# A helical minibinder against a hydrogenase maturation protease

The target is a hydrogenase maturation protease from sulfur-oxidizing symbionts, and the sequence shown may be a single domain of it. Its binding site combines helices and loops, with exposed hydrophobic side chains lying among charged ones.

Target sequence: MPPILLIGYGNLARGDDALGPLLLDRIRPWIKQQGLPVDLLQEHQLQAELIMDLRERDLVIFIDASVGINSAIDFRRVEPEDNSSFTTHAVSPGTLLKTCINLYAEAPADTYVLSIRGYDFSLGEALSQQAAENLVAAIEFLKKHLNKRITETTGKPA

Starting binder, 65 residues: QLLFSGSESEEEEKMRIIKEILQRMHAAAEKIKAEARASGDEEEARRRLRETKRMFREKIREVLQ

Predicted structure:
Amino acid sequence: MPPILLIGYGNLARGDDALGPLLLDRIRPWIKQQGLPVDLLQEHQLQAELIMDLRERDLVIFIDASVGINSAIDFRRVEPEDNSSFTTHAVSPGTLLKTCINLYAEAPADTYVLSIRGYDFSLGEALSQQAAENLVAAIEFLKKHLNKRITETTGKPA
Amino acid sequence: QLLFSGSESEEEEKMRIIKEILQRMHAAAEKIKAEARASGDEEEARRRLRETKRMFREKIREVLQ
């Protein structure tokens, strides 16, 4: 199983909510060309059975759209959510992390959310111009982060 | 008879069942790996491990319904 997992999620039919999935589509050729040990999962929304995909990873990055940030992107560590239900059909990254910690005996992977600022979430709309610019910034950030992470872990025994 | 006292008790019960499912999946995976070491057929082992993971994912989905 690849040690790095990227999960891009959002509704492709709802304008800028497509940012997560679209980032995966844009970065996939580069990941293949570079031969990086990265697994890509595209989801409409997060579901609790994804806990099975989080096990045995060194790095997990969730990628979504957000209206709640003031910059083009935000990159933050996931905190476990103590009072969230894991039994709903849509869960947060924090709920998934909490559930994974409760179910496995080992320390969780380094887990982050990369949020990309979106503006227009109307049904049937393409990405807004502003969201498309932020998507480019997110791709460049993520390429740099992955290169740095892989360089730091290659050739250093655990 | 089923003994349910509320949503928190139901969620705790589901967590316990999911832990048991994951333990059974681990045991099945270890058996497949041991058989592959004896036979040397790594490709068949990879296929069986993928199928096993798919089956246990379905079991977890059923619990979460």

The binder approaches with two helices. Initially, the first lies against the target's Ser85, Phe86, Thr87, Leu103 and Tyr104, while the second meets Ala48, Glu49, Asp53 and the same loop. Both reach the target's Met52.

All structures and outcomes here come from comparing computed models, and none is measured. Each variant is made from the running best and judged against it.

## Arg61 to Lys

Binder Arg61, on the second helix, only grazes the target's Glu49. With Lys in its place, the variant ranks worse and is set aside. The positive charge is preserved, but the model finds no reliable pose, so contacts cannot explain the decline.

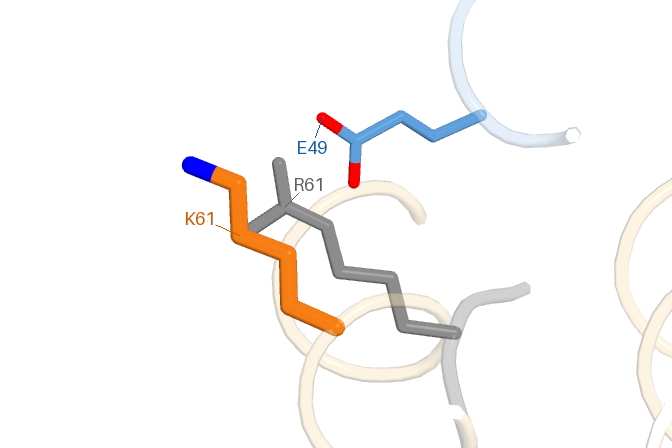
Arg61 to Lys near Glu49, with the old side chain gray, the new one orange and the target blue. Throughout, dashed lines are the polar contacts of just the one model drawn; the discussion ignores those that don't recur across predictions.

## Met25 to His, Glu30 to Asp, Phe56 to Tyr and Arg61 to Lys

Binder Met25 rests on the target's Met52, which Phe56 just brushes. Glu30 has no lasting contact, and Arg61 grazes the target's Glu49. Predicted affinity rises sharply, and this variant becomes the running best.

His25, Asp30 and Tyr56 behave much like their predecessors, while Lys61 now packs against Glu49. Since Lys61 alone ranks worse, the gain presumably requires at least one of the other replacements, though the contacts do not reveal which.

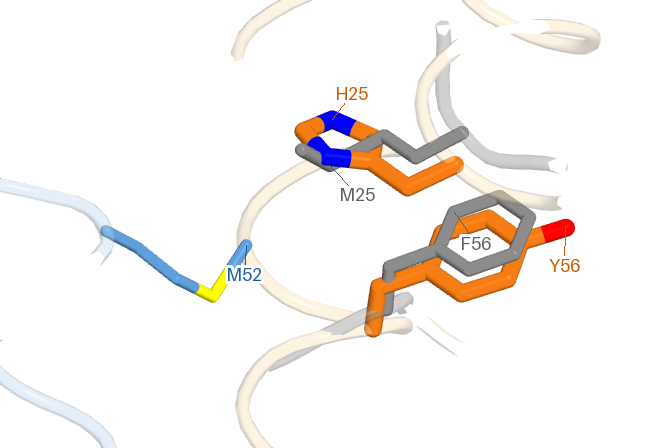
Met25 to His and Phe56 to Tyr beside the target's Met52.

## Met15 to Glu and Lys19 to Thr

On the first helix, binder Met15 lies against the target's Phe86, Asn102 and Leu103, and Lys19 also touches Leu103. The modelled interaction gets stronger, and both replacements are carried forward.

Glu15 hydrogen-bonds to the target's Ser85 and packs on Phe86 and Thr87, while Thr19 stays on Leu103. Binder Glu11 gives up its packing on the loop, but Lys14, Leu22 and His26 gain contacts with the target's Thr87, Ile51 and Arg55, respectively. A carboxylate suits a serine hydroxyl, which may help seat the helix, although neither replacement is tested alone.

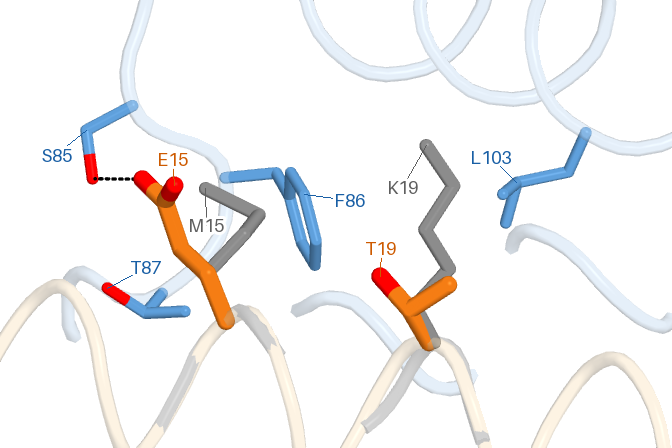
Met15 to Glu and Lys19 to Thr near the target's Ser85, Phe86, Thr87 and Leu103, with the old binder overlaid on the new pose.

## Leu64 to Tyr

Near the binder's C-terminus, Leu64 sits against the target's Gln47 and Thr87. Tyr here is expected to hurt, and Leu stays. The ring keeps Thr87 and reaches His89 but leaves Gln47, and binder Lys61 loses its packing on the target's Glu49. The larger side chain may disturb how this end of the helix settles.

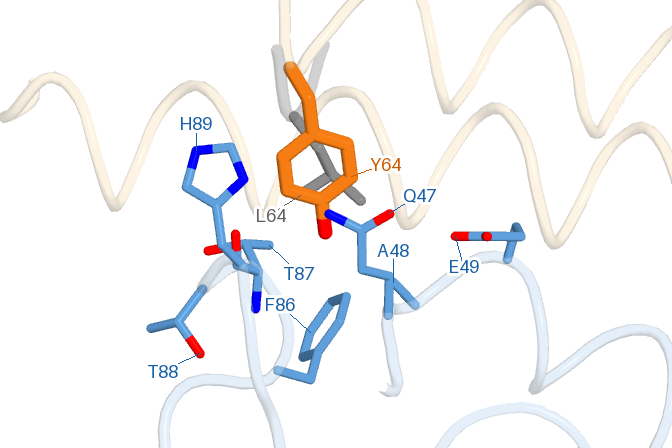
Leu64 to Tyr among the target's Gln47 to Glu49 and Phe86 to His89.

## Lys31 to Arg

Binder Lys31, on the first helix, makes no persistent contact with the target. Arg is predicted to be neutral and is not adopted. It also finds no partner, as might be expected of a conservative exchange outside the interface.

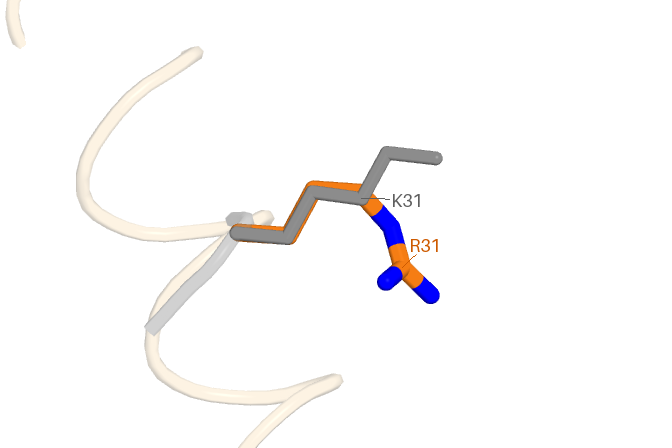
Lys31 to Arg, with no target residue near enough to draw.

## Glu15 to Gln, Ala29 to Gly, Arg57 to Lys and Leu64 to Pro

Binder Glu15 holds the target's Ser85 loop, Ala29 skims Arg55, Arg57 lies on Glu49, and Leu64 touches Gln47 and Thr87. Together the replacements rank worse and are dropped.

Lys57 adds packing on the target's Met52 and a salt bridge to Asp53. However, Gln15 lacks the hydrogen bond to Ser85, Gly29 and Pro64 have no stable contacts, and binder Asp30 loses a salt bridge to the target's Arg55. These losses, and the tendency of Gly and Pro to destabilize helices, may outweigh the new ion pair.

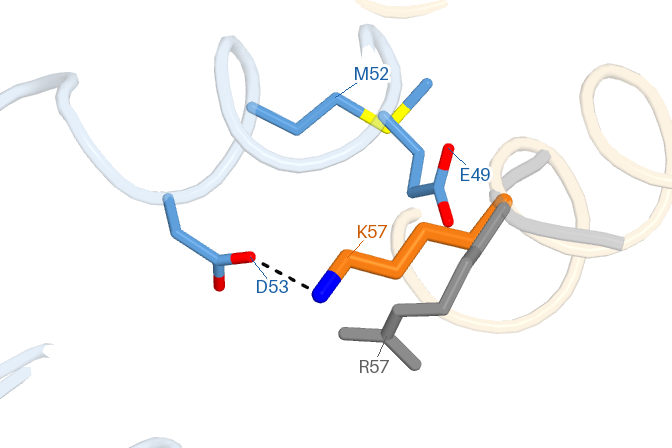
Arg57 to Lys beside the target's Glu49, Met52 and Asp53.

## Glu11 to Asn, Tyr56 to Trp, Arg57 to His and Ile60 to His

Binder Glu11 hydrogen-bonds to the target's Ser85, while Tyr56, Arg57 and Ile60 together cover Glu49 and Met52. The modelled interaction gets much weaker, and the running best stands. No dependable pose emerges. Remodelling so much of the second helix's contact face plausibly spoils the fit, but no single replacement can be blamed.

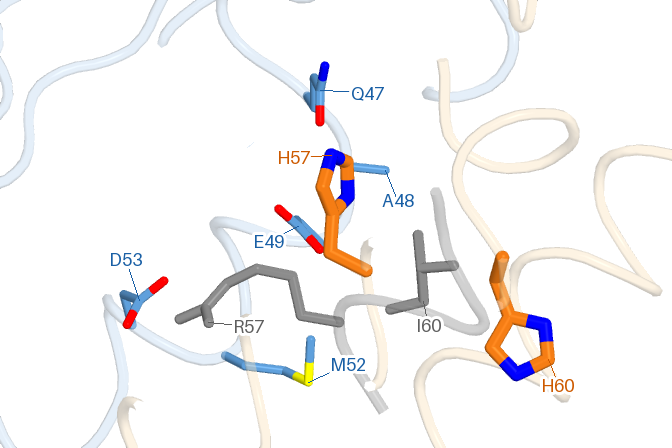
Arg57 to His and Ile60 to His near the target's Gln47, Ala48, Glu49, Met52 and Asp53.

## Lys61 to Met and Leu64 to Asp

Binder Lys61 packs against the target's Glu49, and Leu64 against Gln47 and Thr87. This pair is predicted to be strongly deleterious and is discarded. Met61 only skims Gln47 and Glu49, Asp64 retains just Thr87, and binder Lys14 loses its contact with that threonine. Removing a positive charge and adding a negative one probably suits the neighborhood of Glu49 poorly.

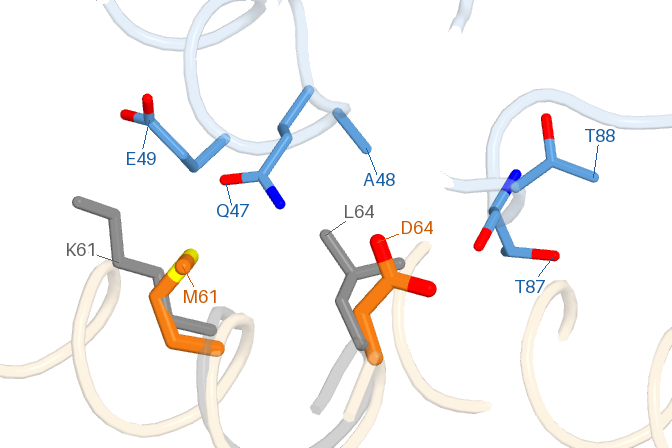
Lys61 to Met and Leu64 to Asp near the target's Gln47 to Glu49, Thr87 and Thr88.

## His26 to Met

Binder His26, on the first helix, hydrogen-bonds to the target's Arg55 and packs against both it and Tyr104. With Met, predicted affinity rises, giving a new running best. The hydrogen bond disappears while the packing remains. A flexible, nonpolar side chain may fit the tyrosine ring and the arginine's aliphatic stem well enough to outweigh that polar contact.

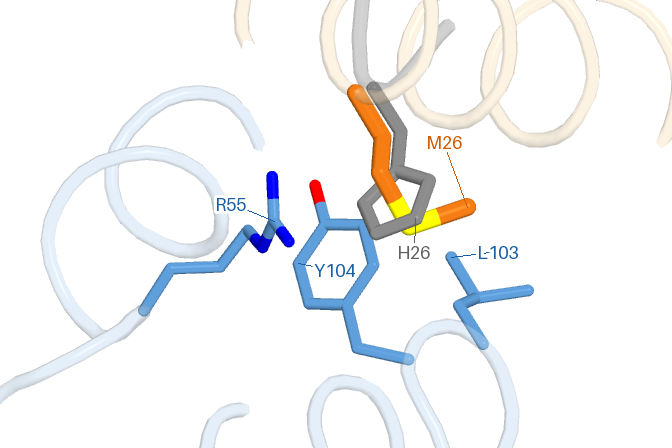
His26 to Met beside the target's Arg55, Leu103 and Tyr104.

## Leu22 to Phe and Ile60 to Asn

Binder Leu22 nestles among the target's Ile51, Met52 and Leu103, and Ile60 covers Ala48, Glu49 and Met52. The variant ranks worse and is not kept.

The pose shifts: Phe22 meets the target's Ala48, Phe86 and Leu103, while Asn60 only grazes Thr87. Binder Met26 and Ala29 move onto Met52, and Glu11, Lys14 and Glu15 each lose a loop contact. Extra bulk at one position, lost hydrophobicity at the other, or both may displace the helices.

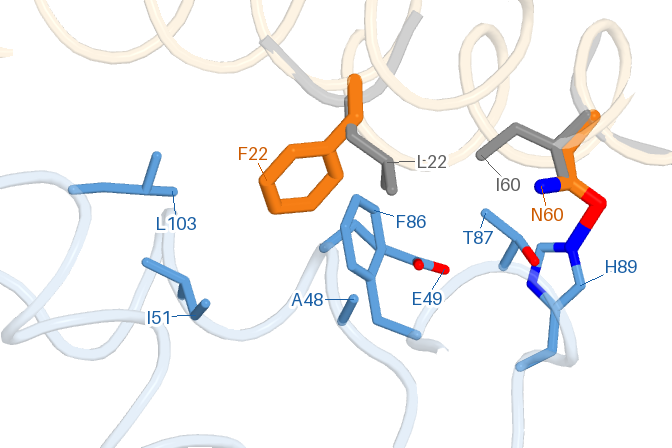
Leu22 to Phe and Ile60 to Asn near the target's Ala48, Glu49, Ile51, Phe86, Thr87 and Leu103, with the old binder overlaid on the new pose.

## Arg16 to Lys

Binder Arg16, on the first helix, has no regular partner on the target. Predicted affinity holds level with Lys, so Arg remains. Lys16 likewise stays clear of the interface. Binder Glu11 loses its hydrogen bond to the target's Ser85, suggesting that this bond contributes little.

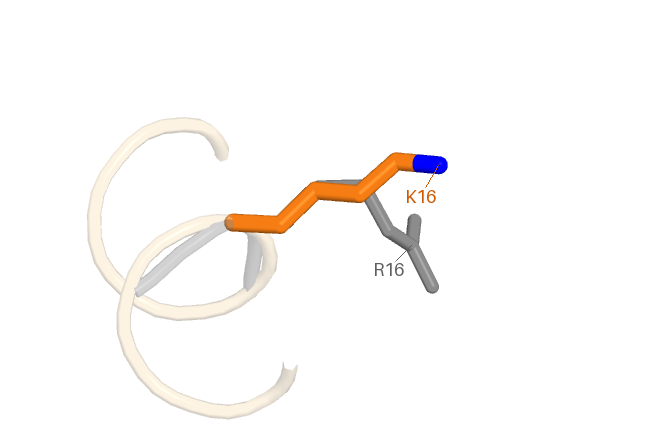
Arg16 to Lys, with no target residue within drawing range.

## Gln23 to Leu and Arg50 to Ala

Binder Gln23 lightly touches the target's Leu103, whereas Arg50, on the second helix, has no consistent contact. The pair is predicted to be beneficial and joins the running best. Leu23 packs against Leu103, and Ala50 stays outside the interface. Extending the hydrophobic contact is the likelier explanation, although an indirect contribution from Ala50 cannot be excluded.

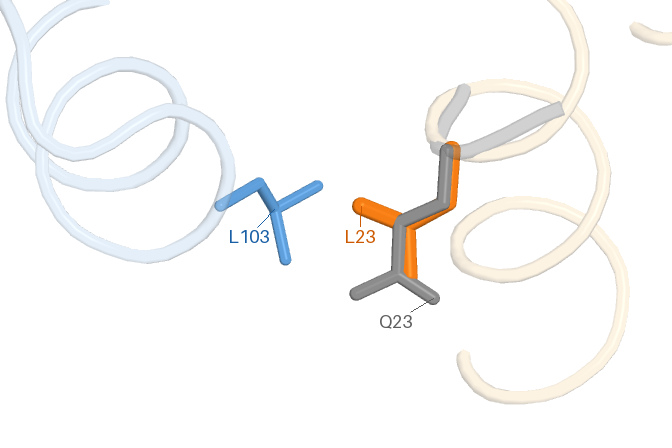
Gln23 to Leu beside the target's Leu103.

## Leu22 to Lys and Arg57 to Tyr

Binder Leu22 contacts the target's Ile51, Met52 and Leu103, and Arg57 lies along Glu49. Predicted affinity falls steeply, and neither replacement survives.

The binder adopts a different pose. Lys22 hydrogen-bonds to the backbone of the target's Leu12, Gly15 and Glu125, and Tyr57 to Glu125 and the backbone of Ala126. The cost of burying a charge in the original hydrophobic patch may drive the move, though Tyr57 could contribute.

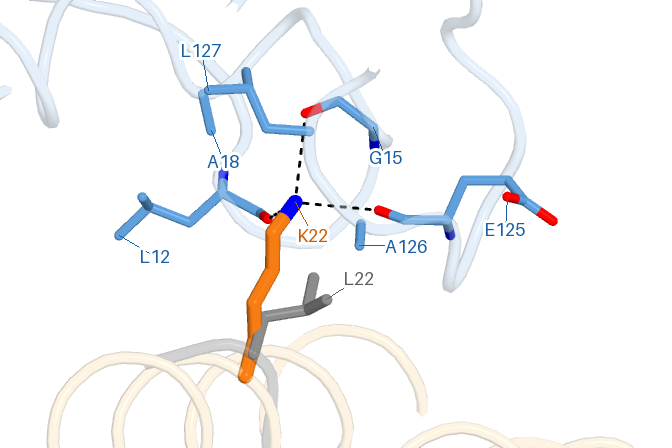
Leu22 to Lys near the target's Leu12, Gly15 and Glu125 to Leu127, with the old binder overlaid on the new pose.

## Glu11 to Gln

Binder Glu11 now makes only a glancing contact with the target's Thr87. The Gln variant ranks about the same, and Glu is retained. Gln11 packs against and hydrogen-bonds to the target's Ser85, again suggesting that a bond from this peripheral position is worth little.

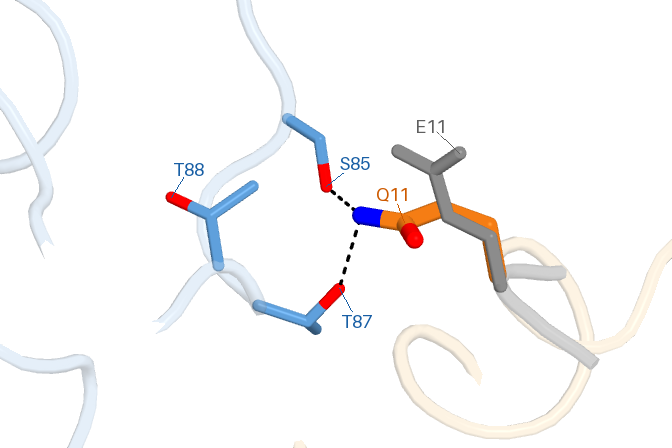
Glu11 to Gln near the target's Ser85, Thr87 and Thr88.

## Arg57 to Phe

Binder Arg57 packs on the target's Glu49. Phe is expected to hurt and is rejected. The ring touches both Glu49 and Met52, but binder Tyr56 loses its contact with that methionine. The likely costs are this lost packing and the removal of positive charge beside an acidic surface.

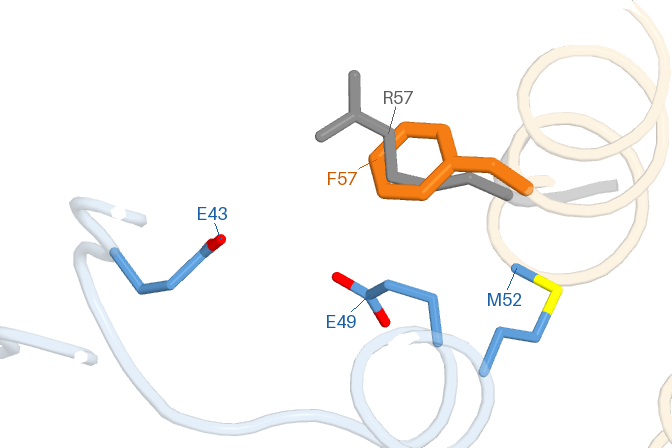
Arg57 to Phe near the target's Glu43, Glu49 and Met52.

## Arg57 to Gln and Leu64 to Tyr

Binder Arg57 rests on the target's Glu49, and Leu64 on Gln47 and Thr87. The variant ranks far worse, leaving the running best unchanged.

Gln57 trades Glu49 for Met52. Tyr64 packs on Thr87 and hydrogen-bonds to its backbone, but binder Lys61 loses a salt bridge to Glu49. Tyr64 is already unfavorable alone, and Gln57 may further loosen the hold on that glutamate.

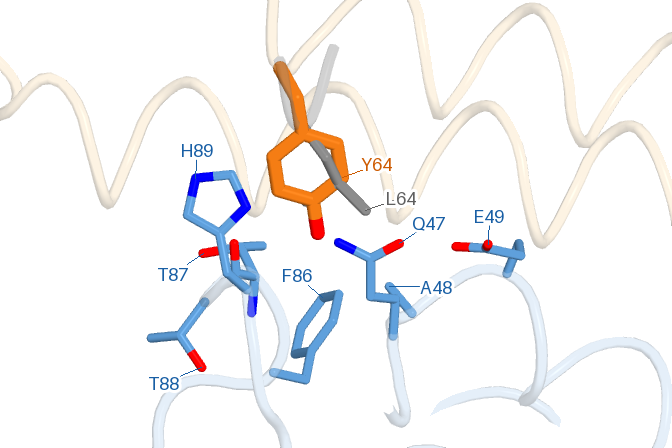
Leu64 to Tyr beside the target's Gln47 to Glu49 and Phe86 to His89.

## Tyr56 to Phe

Binder Tyr56 packs against the target's Met52. On restoring the original Phe, the modelled interaction gets weaker, so Tyr stays.

The pose shifts, placing Phe56 on the target's Glu49. Binder Leu22 and Met26 gain contacts, but Lys14, Ile18 and Thr19 part from the target's Thr87, Phe86 and Leu103, respectively. The hydroxyl seems to favor the previous seating, although no hydrogen bond to the target accounts for this.

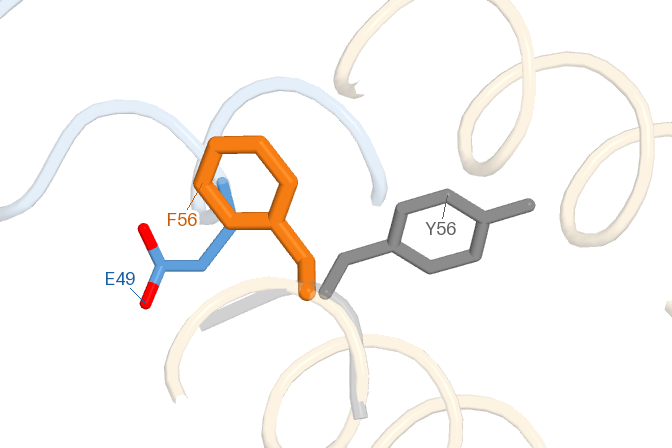
Tyr56 to Phe beside the target's Glu49, with the old binder overlaid on the new pose.

## The resulting design and what the target favors

The best design overall is the variant that introduces Leu23 and Ala50, and it also carries Glu15, Thr19, His25, Met26, Asp30, Tyr56 and Lys61. It ranks far better than the start, with a confidently modelled interface.

Final binder: QLLFSGSESEEEEKERIITEILLRHMAAADKIKAEARASGDEEEARRRLAETKRMYREKIKEVLQ

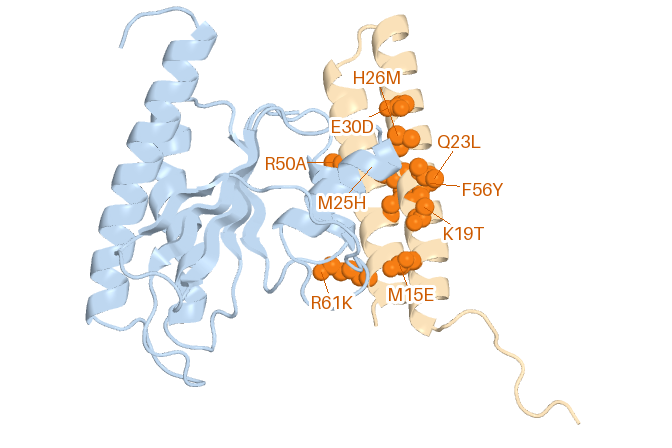
The final complex, with the target pale blue, the binder pale orange and side chains that differ from the start as orange spheres.

The predictions favor a hydrophobic center with complementary polar edges. Binder Ile18, Leu22, Leu23 and Ile60 supply aliphatic packing across the target's Ala48, Ile51, Met52, Phe86 and Leu103. Met is preferred to His at binder position 26, against the target's Arg55 and Tyr104. Tyr is preferred to Phe at position 56, against Met52, and Leu to Tyr at position 64, against Gln47 and Thr87.

At the edges, the favored design places positive Arg57 and Lys61 by the target's Glu49, Glu15 at Ser85, and Asp30 at Arg55. Binder Lys33 and Lys53 add salt bridges to the target's Glu56 and Asp53, though neither is tested. Conservative replacements at binder positions 11, 16 and 31 make little difference.

The models argue against removing positive charge near Glu49 or enlarging binder position 64. Less directly, since the evidence comes from combined replacements, they disfavor bulk or charge at position 22, polar residues at position 60, and helix breakers. A new hydrogen bond or salt bridge does not by itself raise predicted affinity, and it is best judged by what happens to the surrounding packing.